A tyrosine on one of the helices of the Death-on-curing protein from Eubacteriales stood amid the site studied here, with leucines and an isoleucine nearby and charged residues farther out. The binder was a 122-residue nanobody. All structures and binding outcomes below were computed, and none was measured in an experiment.

Target sequence: MKRISVEQVIKLHDKLVGATGGHTGVRDFKLLESALNNAYATFDGRDLYEALEAKCANICFCMVYNHPFIDGNKRIGLYVMLILLEYNEMKLDFSQDDLVDLGLGIANGTYKQDYIQKWIIDHKV

Starting nanobody: QVQLVESGGGSVQAGGSLRLSCAASGSFFVILRMGWYRQAPGKQRELVAAITISGSADYADFVKGRFTISRDNAKNTVYLQMNSLKPEDTAVYYCKAFSLILGPEPSADDYWGQGTQVTVSS

Predicted starting complex, target first:
Amino acid sequence: MKRISVEQVIKLHDKLVGATGGHTGVRDFKLLESALNNAYATFDGRDLYEALEAKCANICFCMVYNHPFIDGNKRIGLYVMLILLEYNEMKLDFSQDDLVDLGLGIANGTYKQDYIQKWIIDHKV
Amino acid sequence: QVQLVESGGGSVQAGGSLRLSCAASGSFFVILRMGWYRQAPGKQRELVAAITISGSADYADFVKGRFTISRDNAKNTVYLQMNSLKPEDTAVYYCKAFSLILGPEPSADDYWGQGTQVTVSS
Repeated sequence: MKRISVEQVIKLHDKLVGATGGHTGVRDFKLLESALNNAYATFDGRDLYEALEAKCANICFCMVYNHPFIDGNKRIGLYVMLILLEYNEMKLDFSQDDLVDLGLGIANGTYKQDYIQKWIIDHKV
Repeated sequence: QVQLVESGGGSVQAGGSLRLSCAASGSFFVILRMGWYRQAPGKQRELVAAITISGSADYADFVKGRFTISRDNAKNTVYLQMNSLKPEDTAVYYCKAFSLILGPEPSADDYWGQGTQVTVSS
């Protein structure tokens, strides 16, 4: 699976915050590394998250849960997930309303990792 | 928020080649997919080729290996190399990009260029 580096995520976050006027910066670098690497964890020599959808949903969820940036953790989590899916050849088709609904449910805690994974599956081309 | 500008169109004899370019510009965006569509007079707009952020390409069946799509992510530019051109390739060629818009709320949308004319003479 093609991955996204910590450096690439920080650059993306800088662009996102530049567009919105929020605070740049990593609040906790270790938690950022953890959010990006947890998806590749193994247990008894098996991947904890086997499917690409499961890995990408986990990254999105952990970015929100770990709160590694000062601002914009929910948005960066969502965008990193979408970019990583496309980078790994999973085409999604979704409306603006679909994307807004997903973002709101993640932000208010209604949508957990399992829901995010289902959302990805439901919007595959 | 994303503007697409096509270039490289023109007139060519059958069997010739053209290279189309489409440059995306704007503020605070990430292009997930780019591609080319074409529309001949009296016909529906149809997909020619598309390329993802990773460089994976899809081609319409009528391309039959004659066209090659490529992408320069650093320049937000997509290219269509068209070889062995036929009169039936005569059309307006449109660039399309599916893009994330980095803003206060999550946003994604399709953007279209104005089109560039390709004319292939017998």

Residues are numbered sequentially along each chain, not by an antibody scheme. Every substitution was made in the nanobody, and each mutant was built on and compared with the current lead, initially the starting design.

## Mutant 1: three hydrophobic positions

In L32F+I53Y+L102I, CDR1's Leu32 had touched the target's Ile83 and Glu86, CDR2's Ile53 its Glu86 and Tyr87, and CDR3's Leu102 its Leu12, Lys15, Leu16 and Tyr79. The mutant was predicted to bind far worse. It had no reliable pose; crowding by the new rings was possible, but no single substitution could be blamed.

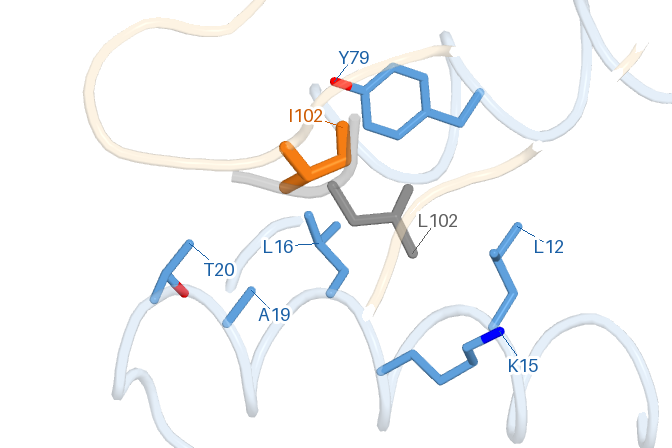
L102I laid onto the earlier pose near target Leu12, Leu16 and Tyr79, with the old side chain gray, the new one orange and target residues blue. Only one of the repeated predictions is pictured each time, with dashes for its possible hydrogen bonds; the description keeps to bonds found in a majority of the models.

## Mutant 2: glycine and proline in CDR3

G103S+P106A replaced Gly103, whose backbone hydrogen-bonded to target Arg75, and Pro106, which lay against target Leu78 and Leu99 and bonded through its backbone to Gln96. Computed binding fell steeply, and the pose became uncertain. Serine may have strained the loop, or alanine may have covered the leucines too poorly.

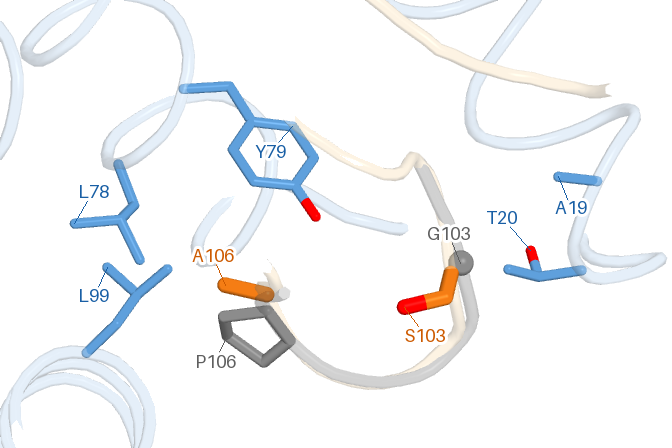
G103S+P106A with target Thr20, Leu78, Tyr79 and Leu99.

## Mutant 3: the CDR1 arginine

R33H changed an arginine that touched target Lys91, formed a salt bridge with Glu86 and hydrogen-bonded to the Leu92 backbone. The substitution was predicted to be deleterious. No dependable pose emerged, probably because histidine, shorter and mostly uncharged, could not reproduce those polar interactions.

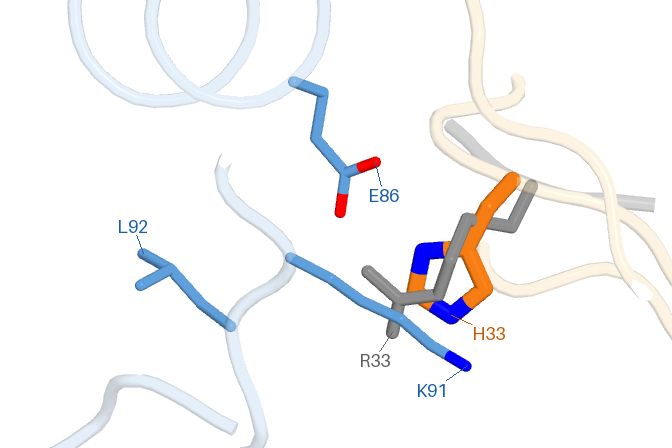
R33H with target Glu86, Lys91 and Leu92.

## Mutant 4: a position in each loop

R33S+I53L+I101L altered the same arginine, Ile53 beside target Glu86 and Tyr87, and CDR3's Ile101, whose backbone bonded to target Tyr79. Computed binding went down, again without a trustworthy pose. Losing the salt bridge would fit the histidine result, though either leucine could have contributed.

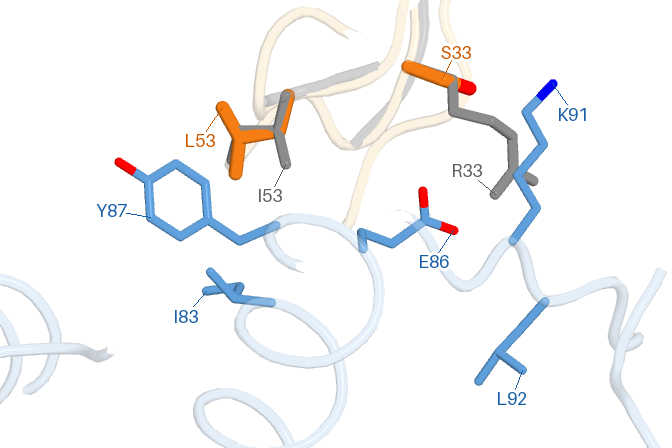
R33S and I53L laid onto the earlier pose near target Glu86, Tyr87 and Leu92.

## Mutant 5: a ring at position 102

L102F replaced the leucine resting on target Leu12, Lys15, Leu16 and Tyr79. It was predicted to be beneficial and became the current lead. Phe102 kept those partners and perhaps covered them more fully. Elsewhere, the binder's Pro106 reached target Arg75, while its Pro104 left target Thr20.

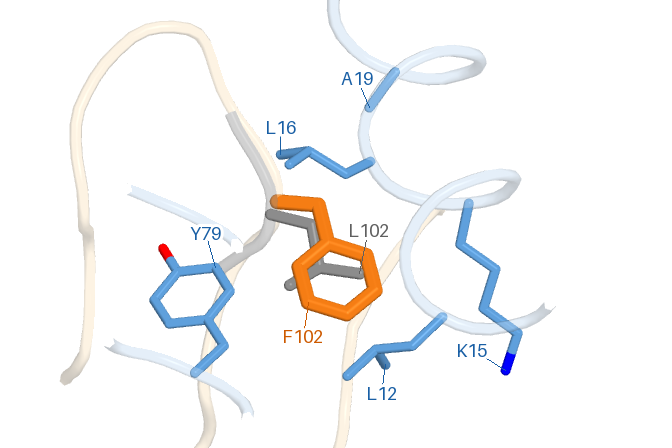
L102F with target Leu12, Lys15, Leu16 and Tyr79.

## Mutant 6: CDR2 and position 106

T52S+S54G+P106I involved Thr52, which grazed target Glu86 and Glu89; Ser54, which touched target Tyr87 and bonded to Glu89; and Pro106, against target Arg75, Leu78 and Leu99. Computed binding went up, and all three were carried forward.

Ser52 now hydrogen-bonded to target Glu89, whereas Ser56 traded its own bond there for simple contact. The Gly54 backbone bonded to target Lys2. Ile106 met target Leu78, Tyr79 and Leu99, with a backbone bond to Gln96. Fuller hydrophobic coverage or rearranged polar contacts could have explained the gain.

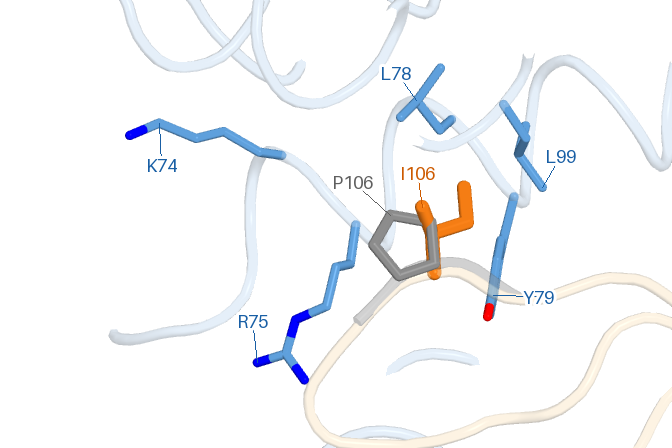
P106I with target Arg75, Leu78, Tyr79 and Leu99.

## Mutant 7: proline at position 101

I101P changed a residue that engaged target Tyr79 through its backbone. This mutant was predicted to bind much worse. That bond survived and Ser107 gained one to target Gln96, but Phe28, Leu100 and Ile106 lost contact with target Gly18, Ile83 and Tyr79, respectively. The rigid proline ring may have shifted the loop.

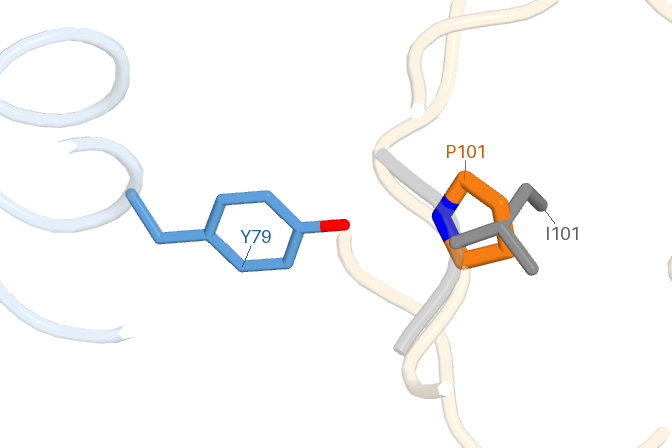
I101P with target Tyr79.

## Mutant 8: position 109

D109Y replaced a CDR3 aspartate with no persistent target contact. The prediction was for better binding, and the mutant became the current lead. Tyr109 lay against target Gln96, suggesting that its broad ring reached surface the short aspartate had left unused.

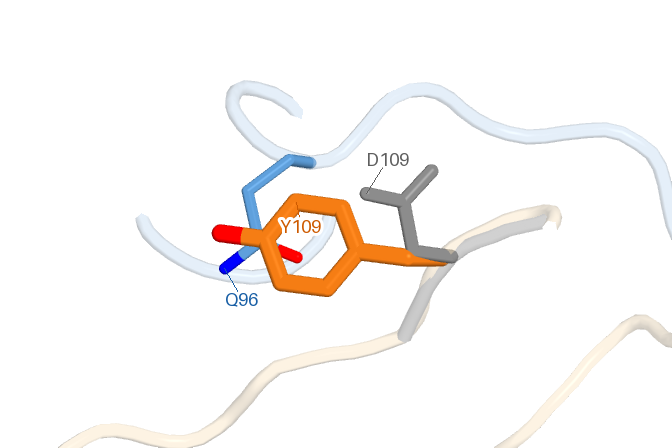
D109Y with target Gln96.

## Mutant 9: smaller residues in CDR1 and CDR2

F28P+S56G removed Phe28, which touched target Gly18 and Ala19, and Ser56, which touched target Glu89. The pair was predicted to be beneficial and was kept. Pro28 contacted only Ala19, while the Gly56 backbone hydrogen-bonded to Glu89. That bond, or a stiffer CDR1, may have helped.

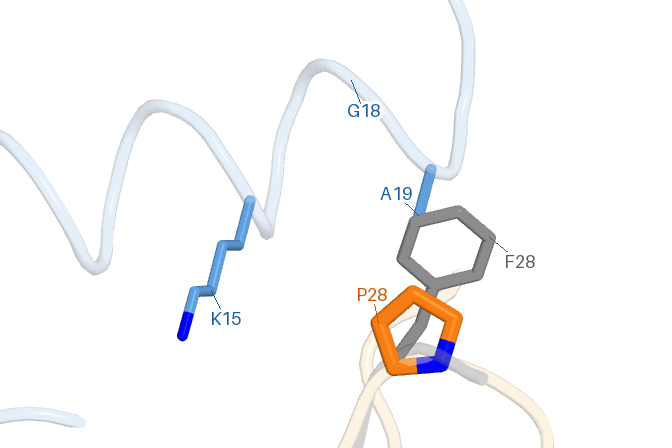
F28P with target Lys15, Gly18 and Ala19.

## Mutant 10: positions 30 and 54

V30I+G54S enlarged Val30, which rested on target Ile83, and Gly54, whose backbone bonded to target Lys2. Computed binding declined. Ile30 only brushed Ile83; Ser54 gave up Lys2 but touched target Tyr87 and bonded to its backbone and to Glu89. The new bonds evidently did not compensate, though the costlier substitution remained unidentified.

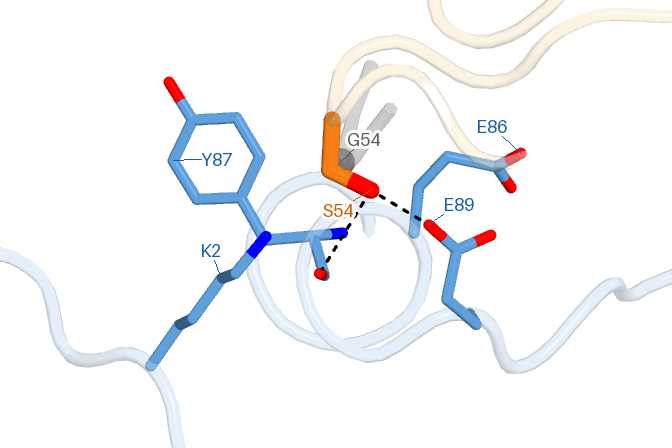
G54S with target Lys2, Tyr87 and Glu89.

## Mutant 11: a CDR3 hydroxyl

S107A removed the hydroxyl from a serine whose backbone bonded to target Tyr79. The change was predicted to be neutral, and the current lead stayed. Ala107 made the same backbone bond, so the hydroxyl apparently mattered little.

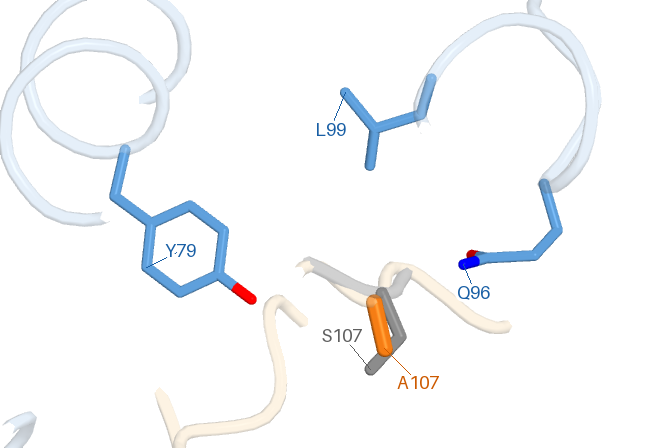
S107A with target Tyr79, Gln96 and Leu99.

## Mutant 12: an amide at position 100

L100N replaced the CDR3 leucine nestled against target Tyr79, Leu82 and Ile83. It was predicted to be strongly deleterious, and no credible pose was found. Asparagine resembles leucine in shape, but its polar amide was probably costly to bury among those nonpolar surfaces.

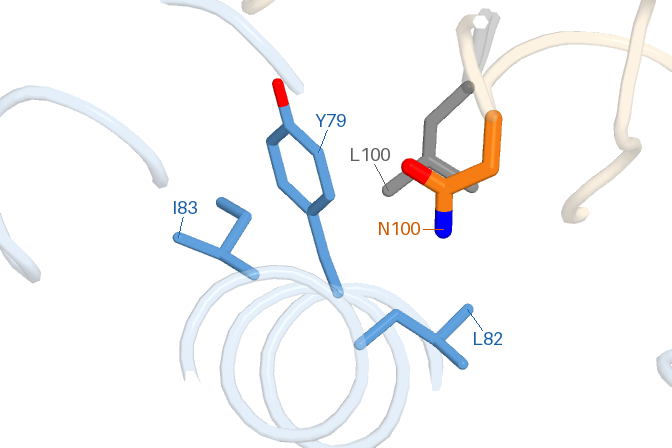
L100N with target Tyr79, Leu82 and Ile83.

## Mutant 13: positions 102 and 110

F102L+D110Y changed Phe102, against target Leu12, Lys15, Leu16 and Tyr79, and CDR3's Asp110, which had no lasting partner on the target. Computed binding rose, making this the current lead. Leu102 retained all but Lys15, and Tyr110 hydrogen-bonded to target Asp93.

Exchanging a carboxylate for a hydrogen-bond donor near an acidic residue was a plausible benefit. Phenylalanine had earlier outperformed leucine, which pointed toward Tyr110, but that substitution was never tested alone.

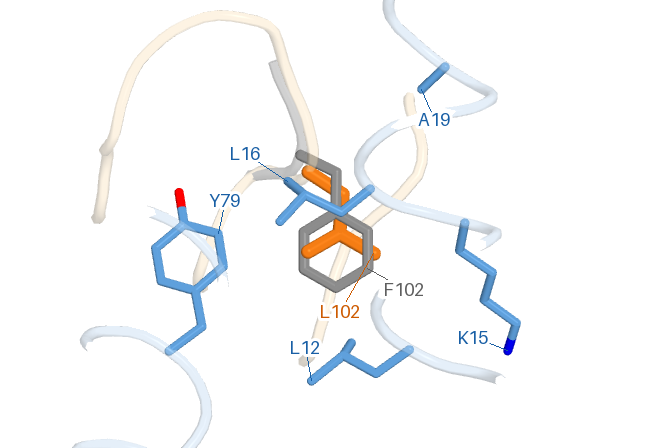
F102L with target Leu12, Lys15, Leu16 and Tyr79.

## Mutant 14: valine at position 100

L100V shortened the leucine lying on target Tyr79, Leu82 and Ile83. Far worse binding was predicted. Val100 reached only Leu82, and the binder's residues 101, 102 and 103 lost their links to target Tyr79, Leu12 and Arg75, respectively. New contacts, from Val30 to target Tyr79 and Ser107 to target Gln96, did not offset this. Position 100 seemed to need reach as well as hydrophobicity to seat the loop.

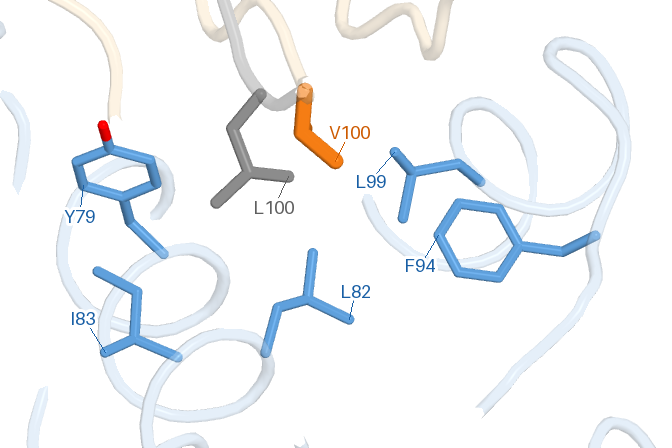
L100V with target Tyr79, Leu82 and Ile83.

## Mutant 15: long side chains at 56 and 106

G56K+I106M replaced Gly56, backbone-bonded to target Glu89, and Ile106, which by then touched target Lys74, Arg75, Leu78 and Leu99 and bonded to Gln96. Computed binding dropped sharply, leaving the pose unresolved. Lysine may have disturbed a backbone shape suited to glycine, or flexible methionine may have fitted less snugly.

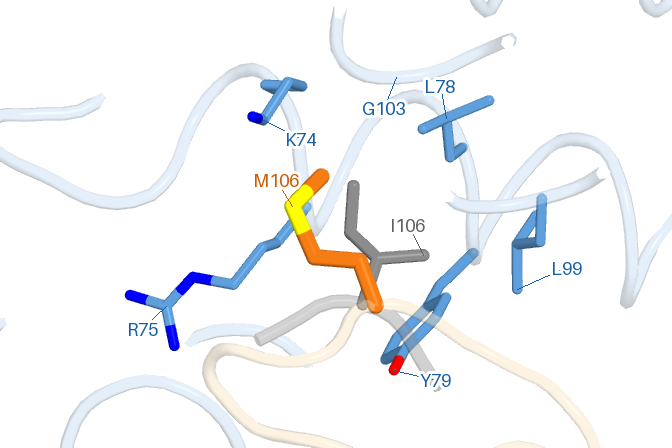
I106M laid onto the earlier pose near target Lys74, Arg75, Leu78 and Leu99.

## Mutant 16: two charges and a ring

G56E+L100F+I106R altered Gly56 at target Glu89, Leu100 at target Tyr79, Leu82 and Ile83, and Ile106 at the patch around target Leu78. The combination was predicted to be highly deleterious and gave no convincing pose. Glu56 could have repelled Glu89, Arg106 could have repelled target Lys74 and Arg75, and Phe100 may have been too bulky; these effects could not be separated.

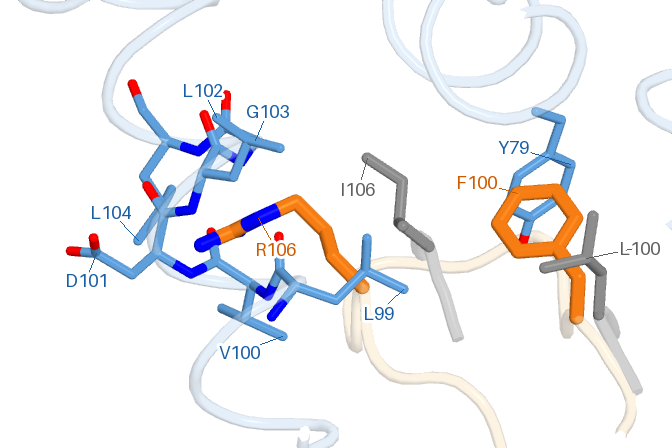
L100F and I106R laid onto the earlier pose near target Tyr79, Leu99 and Val100.

## What the predictions favored

Mutant 13 was the best design overall, predicted with a confident interface to bind far better than the start. It carried F28P+T52S+S54G+S56G+P106I+D109Y+D110Y, with position 102 back at leucine.

Final nanobody: QVQLVESGGGSVQAGGSLRLSCAASGSPFVILRMGWYRQAPGKQRELVAAISIGGGADYADFVKGRFTISRDNAKNTVYLQMNSLKPEDTAVYYCKAFSLILGPEISAYYYWGQGTQVTVSS

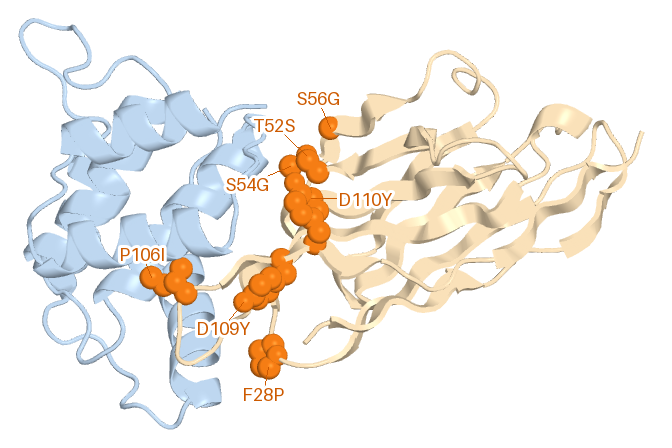
The final complex, with the target pale blue, the binder pale orange and side chains that differ from the start as orange spheres.

The predictions favored a CDR3 draped around target Tyr79, with backbone hydrogen bonds to Arg75, Tyr79 and Gln96. In the binder, that meant leucine at 100 against target Leu82 and Ile83, leucine or phenylalanine at 102 against target Leu12 and Leu16, and isoleucine at 106 over target Leu78 and Leu99. Around this core, they favored Arg33 paired with target Glu86, small CDR2 residues near target Lys2 and Glu89, and tyrosines at 109 and 110 reaching target Gln96 and Asp93. Position 107 accepted serine or alanine.

The changes to avoid, by these predictions, were a polar or shorter residue at 100, proline at 101 and loss of the arginine at 33. Long or charged residues at 56 and 106, and serine in place of Gly103, also appeared unfavorable, although they were tried only in combinations.